# Mutating a nanobody against a DUF1844 domain protein

The target was a DUF1844 domain-containing protein from Verrucomicrobiota: MAEVQKDTIGSREDTLRFLDLVGLFSTQGMMALGKLANPATGKAEKNLAAAQLFIDMLDMLERKTRNNLTADEAKVLRSALTDLRLMFVEESKASTEPSKSEAQETGTNETKVRFQKKYD

The starting binder was a nanobody (VHH): DVQLVESGGGLVQAGGSLRLSCAASGFPSGLSSMYWGRQAPGKGREWVSGINVDLGVTAYASSVKGRFTISRDNAKNTLYLQMNNLKPEDTALYYCVKGFFNPRSDIEILEKYGYWGQGTQVTVSS

In silico complex, binder last:
């Protein structure tokens, strides 16, 4: 069975669905990291086990889709993973007093992380 | 067909308030997120606020947090932006956007794949 499909007409809609899927898992990951309030309680609650699950699911998605994504799809997925992994490390180290450059990434990362820090 | 119609813009003095509305229709199923974006004179578009309607999650740019409130009326399929304590730097063309929720995404990706309205002008005088 040969792989058949290059549906150019439907590819934008599939890209939107892919980006939305990444966004839903990323949002749930951020909620589990305490970066977004849980709408049911109105509070930001940390659950590192749940956060790891959403990171693992996105990581699996990246591996299984490698070389089959548009540049934009790949960029969004990889950015989501990078950001969630960084936040996971930060939340895992919450009892430590990090003040070094490790806690402050480049301006690009700091810009993306700003949304999370703004949302209490 | 997809349609986004913004309204509620206008001229207001610094410290004033405006409420923007966006009527949305004709969208494919499965797109759960709505945003407000803006473009100030001589600048690129920037993300302002977003909501995921299925999860009820909201997010705000740091420059507007505490001053702006995004909300949605599900019965009317209408998105709102309540803007309080307006500043001259809030002067921009404000766009309603329907797309995907990714608060860490580059605005460029949202520009390429999201559905954008025509915009409503907000002008804040000092």

Residues are numbered sequentially along each chain, not by an antibody scheme. Every structure and effect described here was predicted, and none rests on a binding measurement.

The site was largely helical, with hydrophobic target residues such as L16, L19, L24 and V76 lying among charged ones such as R12, E13, D20 and D72. The binder's first loop, CDR1, rested L31 on target L16. In CDR2, L55 and V57 together covered target L24, T27, M31 and P39. CDR3 supplied the rest, including F100 against target L19 and D20, F101 against T27, and K112 and Y113 at D72.

Variant 1. Changing P to S at position 103, in CDR3, left predicted binding about the same. The proline had no consistent contact with the target, and the serine only grazed target M30, so little was lost or gained. The starting design was kept.

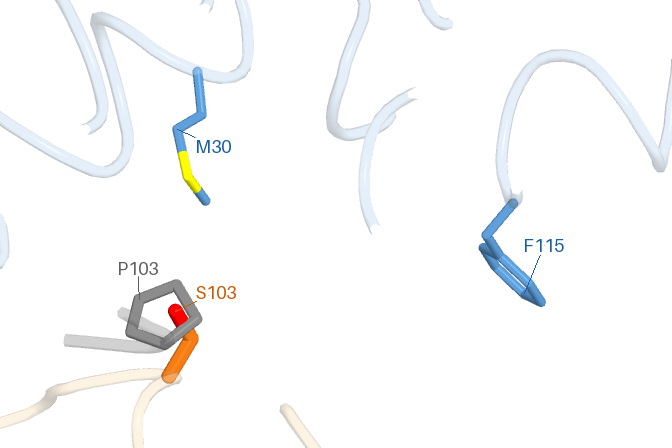
P to S at position 103 beside target M30 and F115, with the old side chain in gray, the new one in orange and target residues in blue. Each close-up shows one of several predicted models, with close polar atoms joined by dashes; the discussion ignores those that don't recur across predictions.

Variant 2. P to R at position 28 in CDR1, with S to N at position 105 in CDR3, scored about level with the starting design. Position 28 exchanged a faint contact with target E13 for one with R17, and position 105 engaged the target in neither form. The pose shifted and binder F101 gained packing on target G23, to no net advantage. Neither mutation was retained.

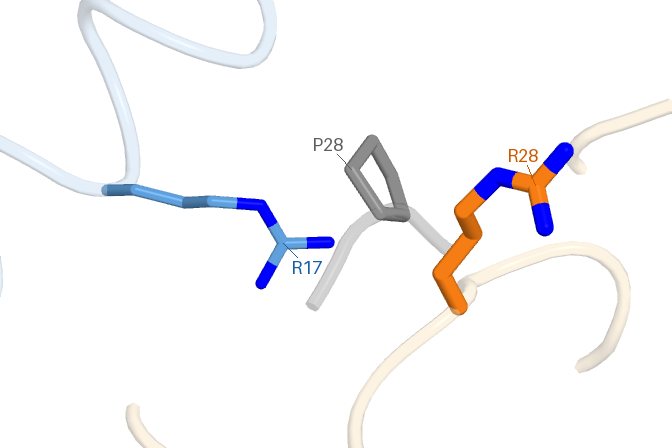
P to R at position 28 near target R17, with the old binder laid onto the new pose.

Variant 3. With S to D at position 32, in CDR1, predicted binding was essentially unchanged. The serine had brushed target D20, whereas the aspartate made no lasting contact, perhaps because like charges repel. In the shifted pose, binder F101 lay against target D20 and G23, and binder E108 formed a salt bridge with target K75. The starting design remained the best so far.

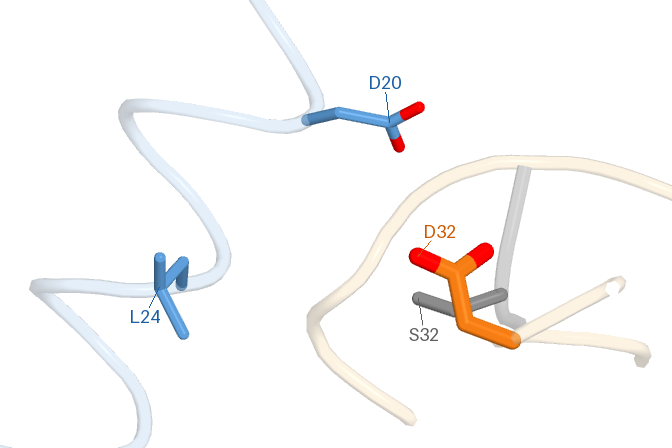
S to D at position 32, with target D20 and L24.

Variant 4. The mutation N to H at position 52, in CDR2, was favored by the calculation. Asparagine had scarcely reached target L24, but histidine packed against it, and the pose adjusted. A flat ring probably offered the leucine a better surface than a small polar amide did. H52 was carried forward in the new best design so far.

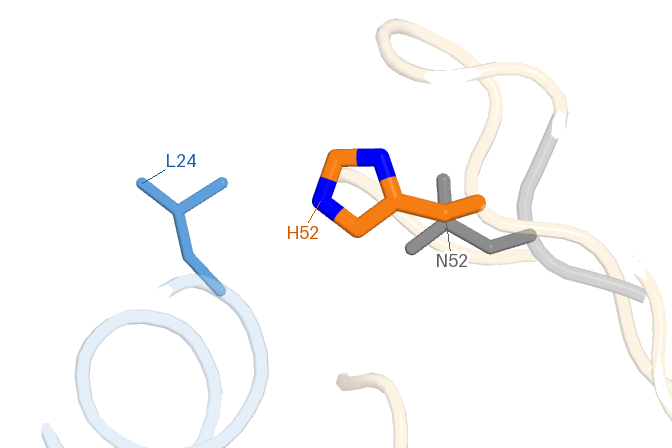
N to H at position 52, with target L24.

Variant 5. Y to N at position 115, in CDR3, came out behind in the prediction. The tyrosine had hydrogen-bonded to target E13 while leaning on L16. Asparagine is probably too short and polar to do both jobs, although the variant yielded no reliable pose in which to check this. Y115 stayed.

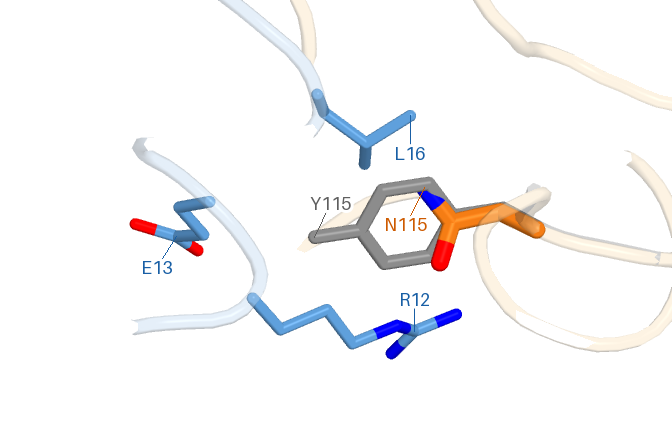
Y to N at position 115 near target R12, E13 and L16, with the variant laid onto the earlier design's pose.

Variant 6. Combining S to E at position 32 with F to L at position 100 reduced predicted binding. In the best design so far, binder S32 hydrogen-bonded to target D20, partly through backbone, and F100 covered target L16, L19 and D20. The variant could not be placed with confidence. Glutamate may have brought an unwelcome charge toward D20, or leucine may have fitted the patch less well, but the two effects could not be separated. Both mutations were dropped.

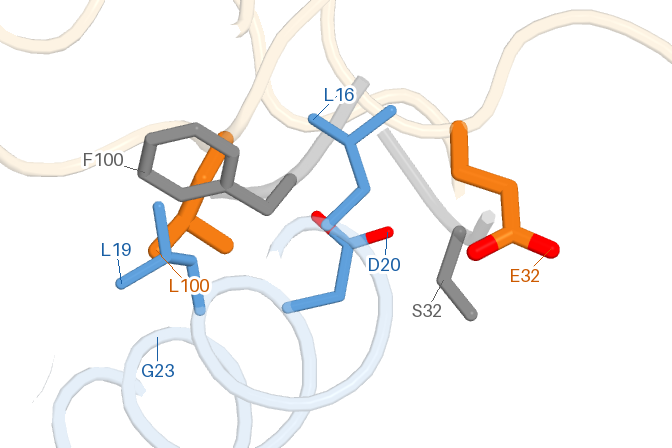
F to L at position 100 and S to E at position 32, with target L16, L19, D20 and G23.

Variant 7. L to R at position 31, in CDR1, scored below the best design so far. Leucine had rested on target L16, while arginine found no stable partner. As the pose moved, binder S32 lost its backbone hydrogen bond to target D20, and binder L55 and V57 left target L24 and T27, respectively. New packing of binder F101 on target G23 and L24, and a salt bridge from binder E108 to target K75, apparently did not compensate. The variant was set aside.

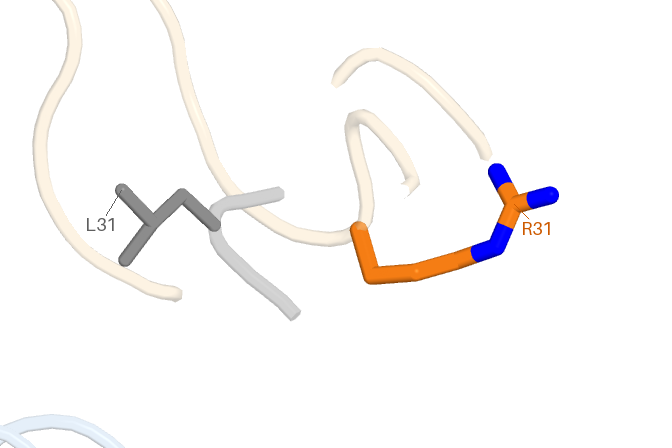
L to R at position 31, with the old binder laid onto the new pose and no target residue near enough to draw.

Variant 8. Three CDR3 mutations, F to A at position 100, K to V at position 112 and Y to L at position 113, were predicted to diminish binding sharply. F100 had covered target L16, L19 and D20, and K112 had formed a salt bridge with target D72. Y113 had packed against target R12, T15 and D72, with a hydrogen bond to D72 and a backbone one to R12. Two rings, a positive charge and a hydroxyl disappeared at once, and no dependable pose remained. No single mutation could be blamed, and none was kept.

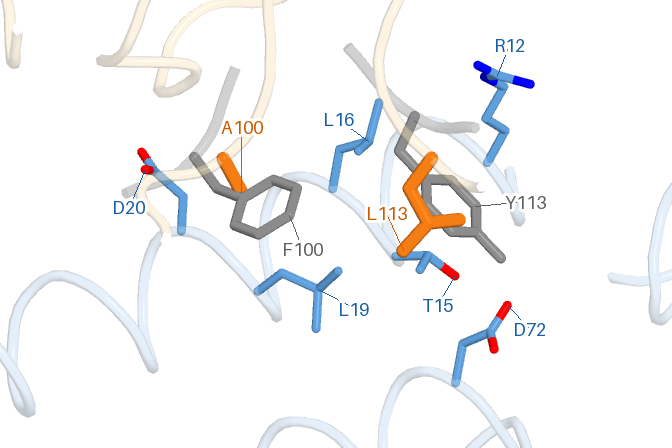
Y to L at position 113 and F to A at position 100, with target R12, T15, L16, L19, D20 and D72.

Variant 9. Predicted binding was improved by N to F at position 102, in CDR3. The asparagine had made no persistent contact, whereas phenylalanine settled against target S26 and A80, whose small side chains plausibly left room for a ring. Nearby, binder Y113 moved its packing from target R12 to L19, and a backbone hydrogen bond to R12 passed from binder G114 to K112. This variant, carrying H52 and F102, became the best design so far.

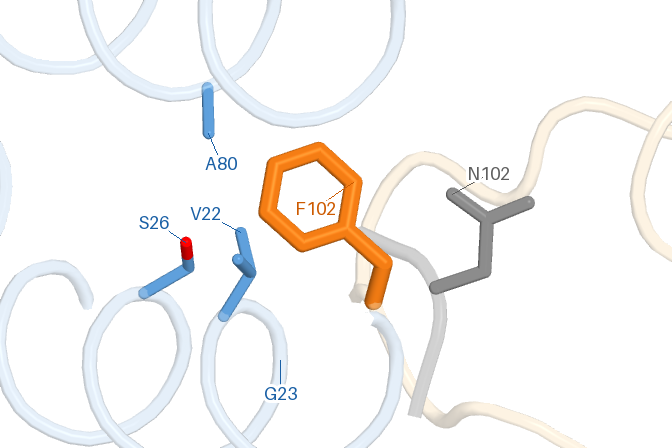
N to F at position 102, with target V22, G23, S26 and A80.

Variant 10. F to L at position 102, R to N at position 104 and Y to I at position 115 were together disfavored by the calculation. In an altered pose, L102 met target V22 and V76 instead of S26 and A80. The salt bridge from position 104 to target D83 became a hydrogen bond, and position 115 lost its hold on target L16. Binder F100 picked up L16, but binder D106 lost its salt bridge with target K75. Losing aromatic surface or charge pairing could each have contributed, and the set was discarded.

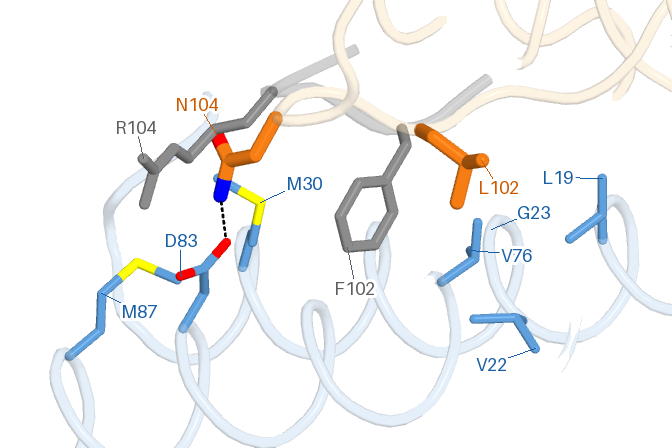
F to L at position 102 and R to N at position 104, with target residues including V22, M30, V76 and D83.

Variant 11. L to R at position 31, now in the design carrying F102, scored far below the best design so far. Here the leucine only skimmed target D20, so its direct contacts did not explain so large a drop. The variant had no trustworthy pose and was not taken further.

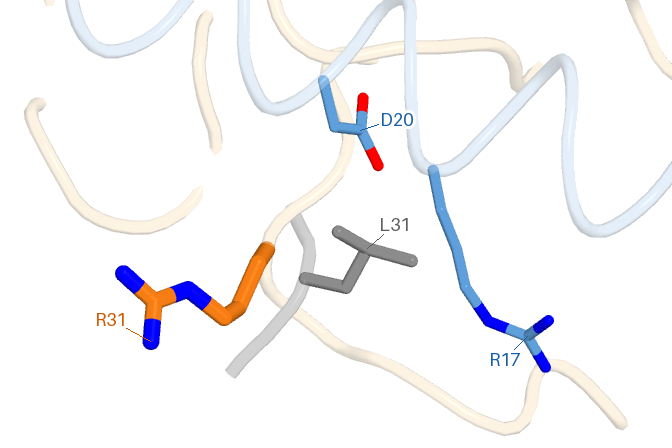
L to R at position 31, with target R17 and D20.

Variant 12. Pairing G to S at position 30 with L to R at position 31 greatly reduced predicted binding. Binder G30 had made no regular contact and L31 only a marginal one with target D20, and the new pose was again uncertain. Serine next door evidently did not rescue the arginine, and the best design so far stood.

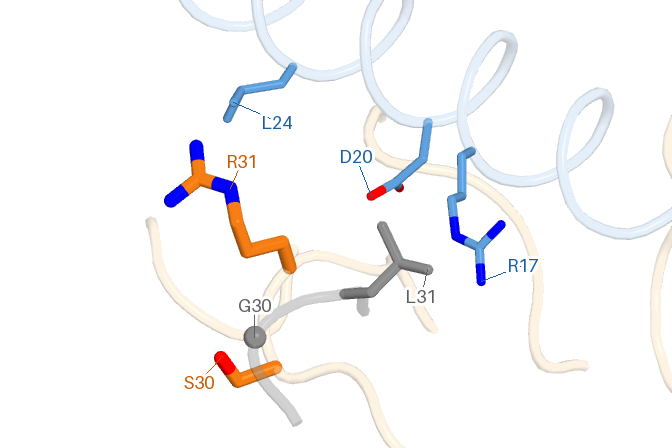
L to R at position 31 and G to S at position 30 near target R17, D20 and L24, with the variant laid onto the earlier design's pose.

Variant 13. L to R at position 31, S to G at position 33 and F to P at position 100 came out far ahead in the prediction. R31 now formed a salt bridge with target E13, while G33, like the serine before it, only grazed D20. P100 kept the packing on target L19 and D20 and added L16. Elsewhere, binder S29 hydrogen-bonded to target R17, F101 made a backbone hydrogen bond to target D20, and F102 reached target L19. Binder Y113 gave up its backbone bond to target R12, and Y115 left target L16. Glycine loosens a backbone and proline restrains it, so the loops may have settled in a way that let arginine reach E13. Arginine alone had been disfavored in the same background, so it needed one or both companions, though neither was tested separately. All three were carried forward.

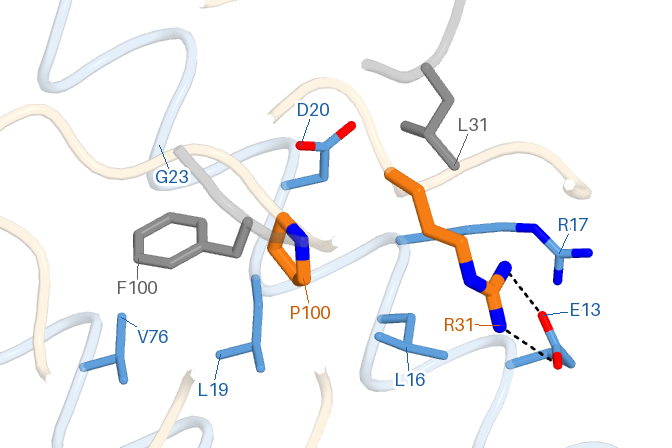
F to P at position 100 and L to R at position 31, with target residues including E13, L16, R17, L19 and D20.

Variant 14. R to H at position 104, in CDR3, made no appreciable difference to predicted binding. Arginine had lain against target M30, and histidine instead met the target's F115, while binder D106 lost its salt bridge with target K75. One packing contact seems to have stood in for another. R104 was retained.

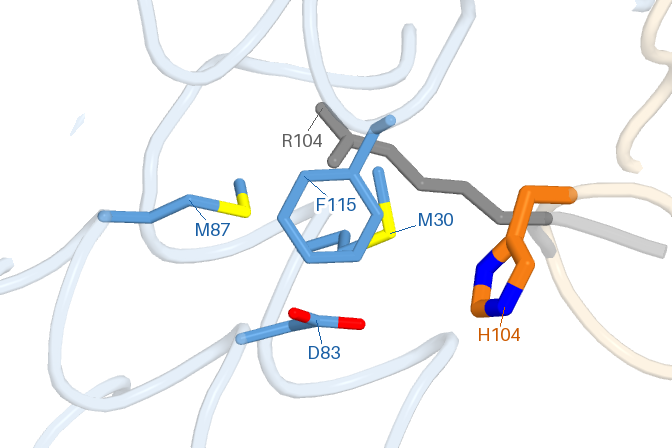
R to H at position 104, with target M30, D83, M87 and F115.

Variant 15. S to V at position 105 and E to D at position 108, both in CDR3, were predicted to boost binding. Their own contacts did not explain this: position 105 held no steady contact before or after, and the shorter acid at 108 lost a salt bridge with target K75. The benefit may have been indirect. Binder R31, F102 and P103 gained packing on target L16, V22 and L36, respectively, while binder L55, V57 and P103 lost it on target T27, L36 and S26. Both mutations were kept, their separate contributions unknown.

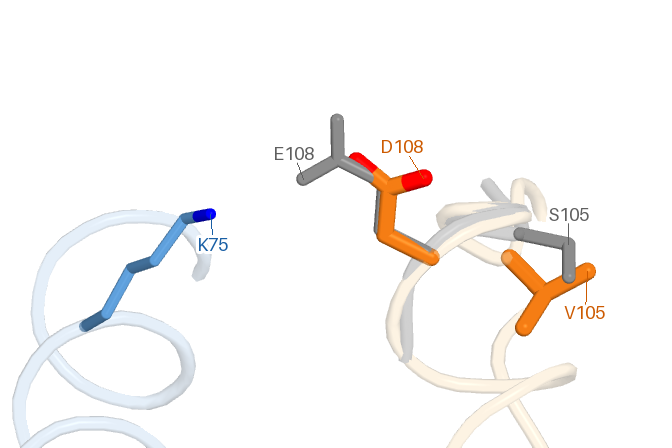
E to D at position 108 and S to V at position 105, with target K75.

Variant 15 was the best design overall and came out far ahead of the start in the prediction, with a confidently modelled interface. It carried the new residues R31, G33, H52, P100, F102, V105 and D108.

Its sequence was: DVQLVESGGGLVQAGGSLRLSCAASGFPSGRSGMYWGRQAPGKGREWVSGIHVDLGVTAYASSVKGRFTISRDNAKNTLYLQMNNLKPEDTALYYCVKGPFFPRVDIDILEKYGYWGQGTQVTVSS

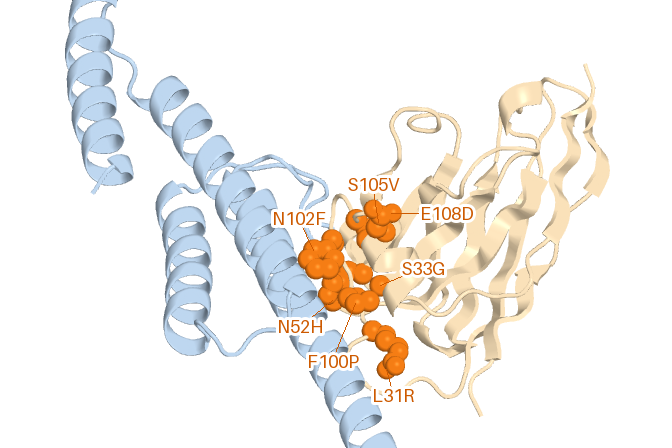
The whole final complex, with the target in pale blue, the binder in pale orange and side chains that differ from the start as orange spheres.

For this target, the predictions favored a binder that covered the hydrophobic helical surface and paired with the charges around it. CDR3 carried much of the packing, with proline at 100 on target L16, L19 and D20, phenylalanine at 101 on T27, and a large hydrophobic ring at 102 on L19, V22, G23 and V76. Binder L55, V57, P103 and I109 extended this nonpolar cover. Histidine at 52 was favored when introduced, although its packing on target L24 was not among the final contacts.

The favored polar pattern placed serines at binder positions 29 and 32 to hydrogen-bond with target R17 and D20, and lysine at 112 and tyrosine at 113 to engage target D72. Arginine at 31 paired with target E13, but was favored only when accompanied by G33 and P100.

The calculations argued against introducing that arginine alone, and against placing asparagine at binder position 115 while its tyrosine still engaged the target. They also disfavored combinations that stripped the side chains at 100, 112 and 113, joined glutamate at 32 with leucine at 100, or removed the rings at 102 and 115 along with the charge at 104. Since one mutation could be disfavored alone and favored in combination, each preference is best read together with the loops around it.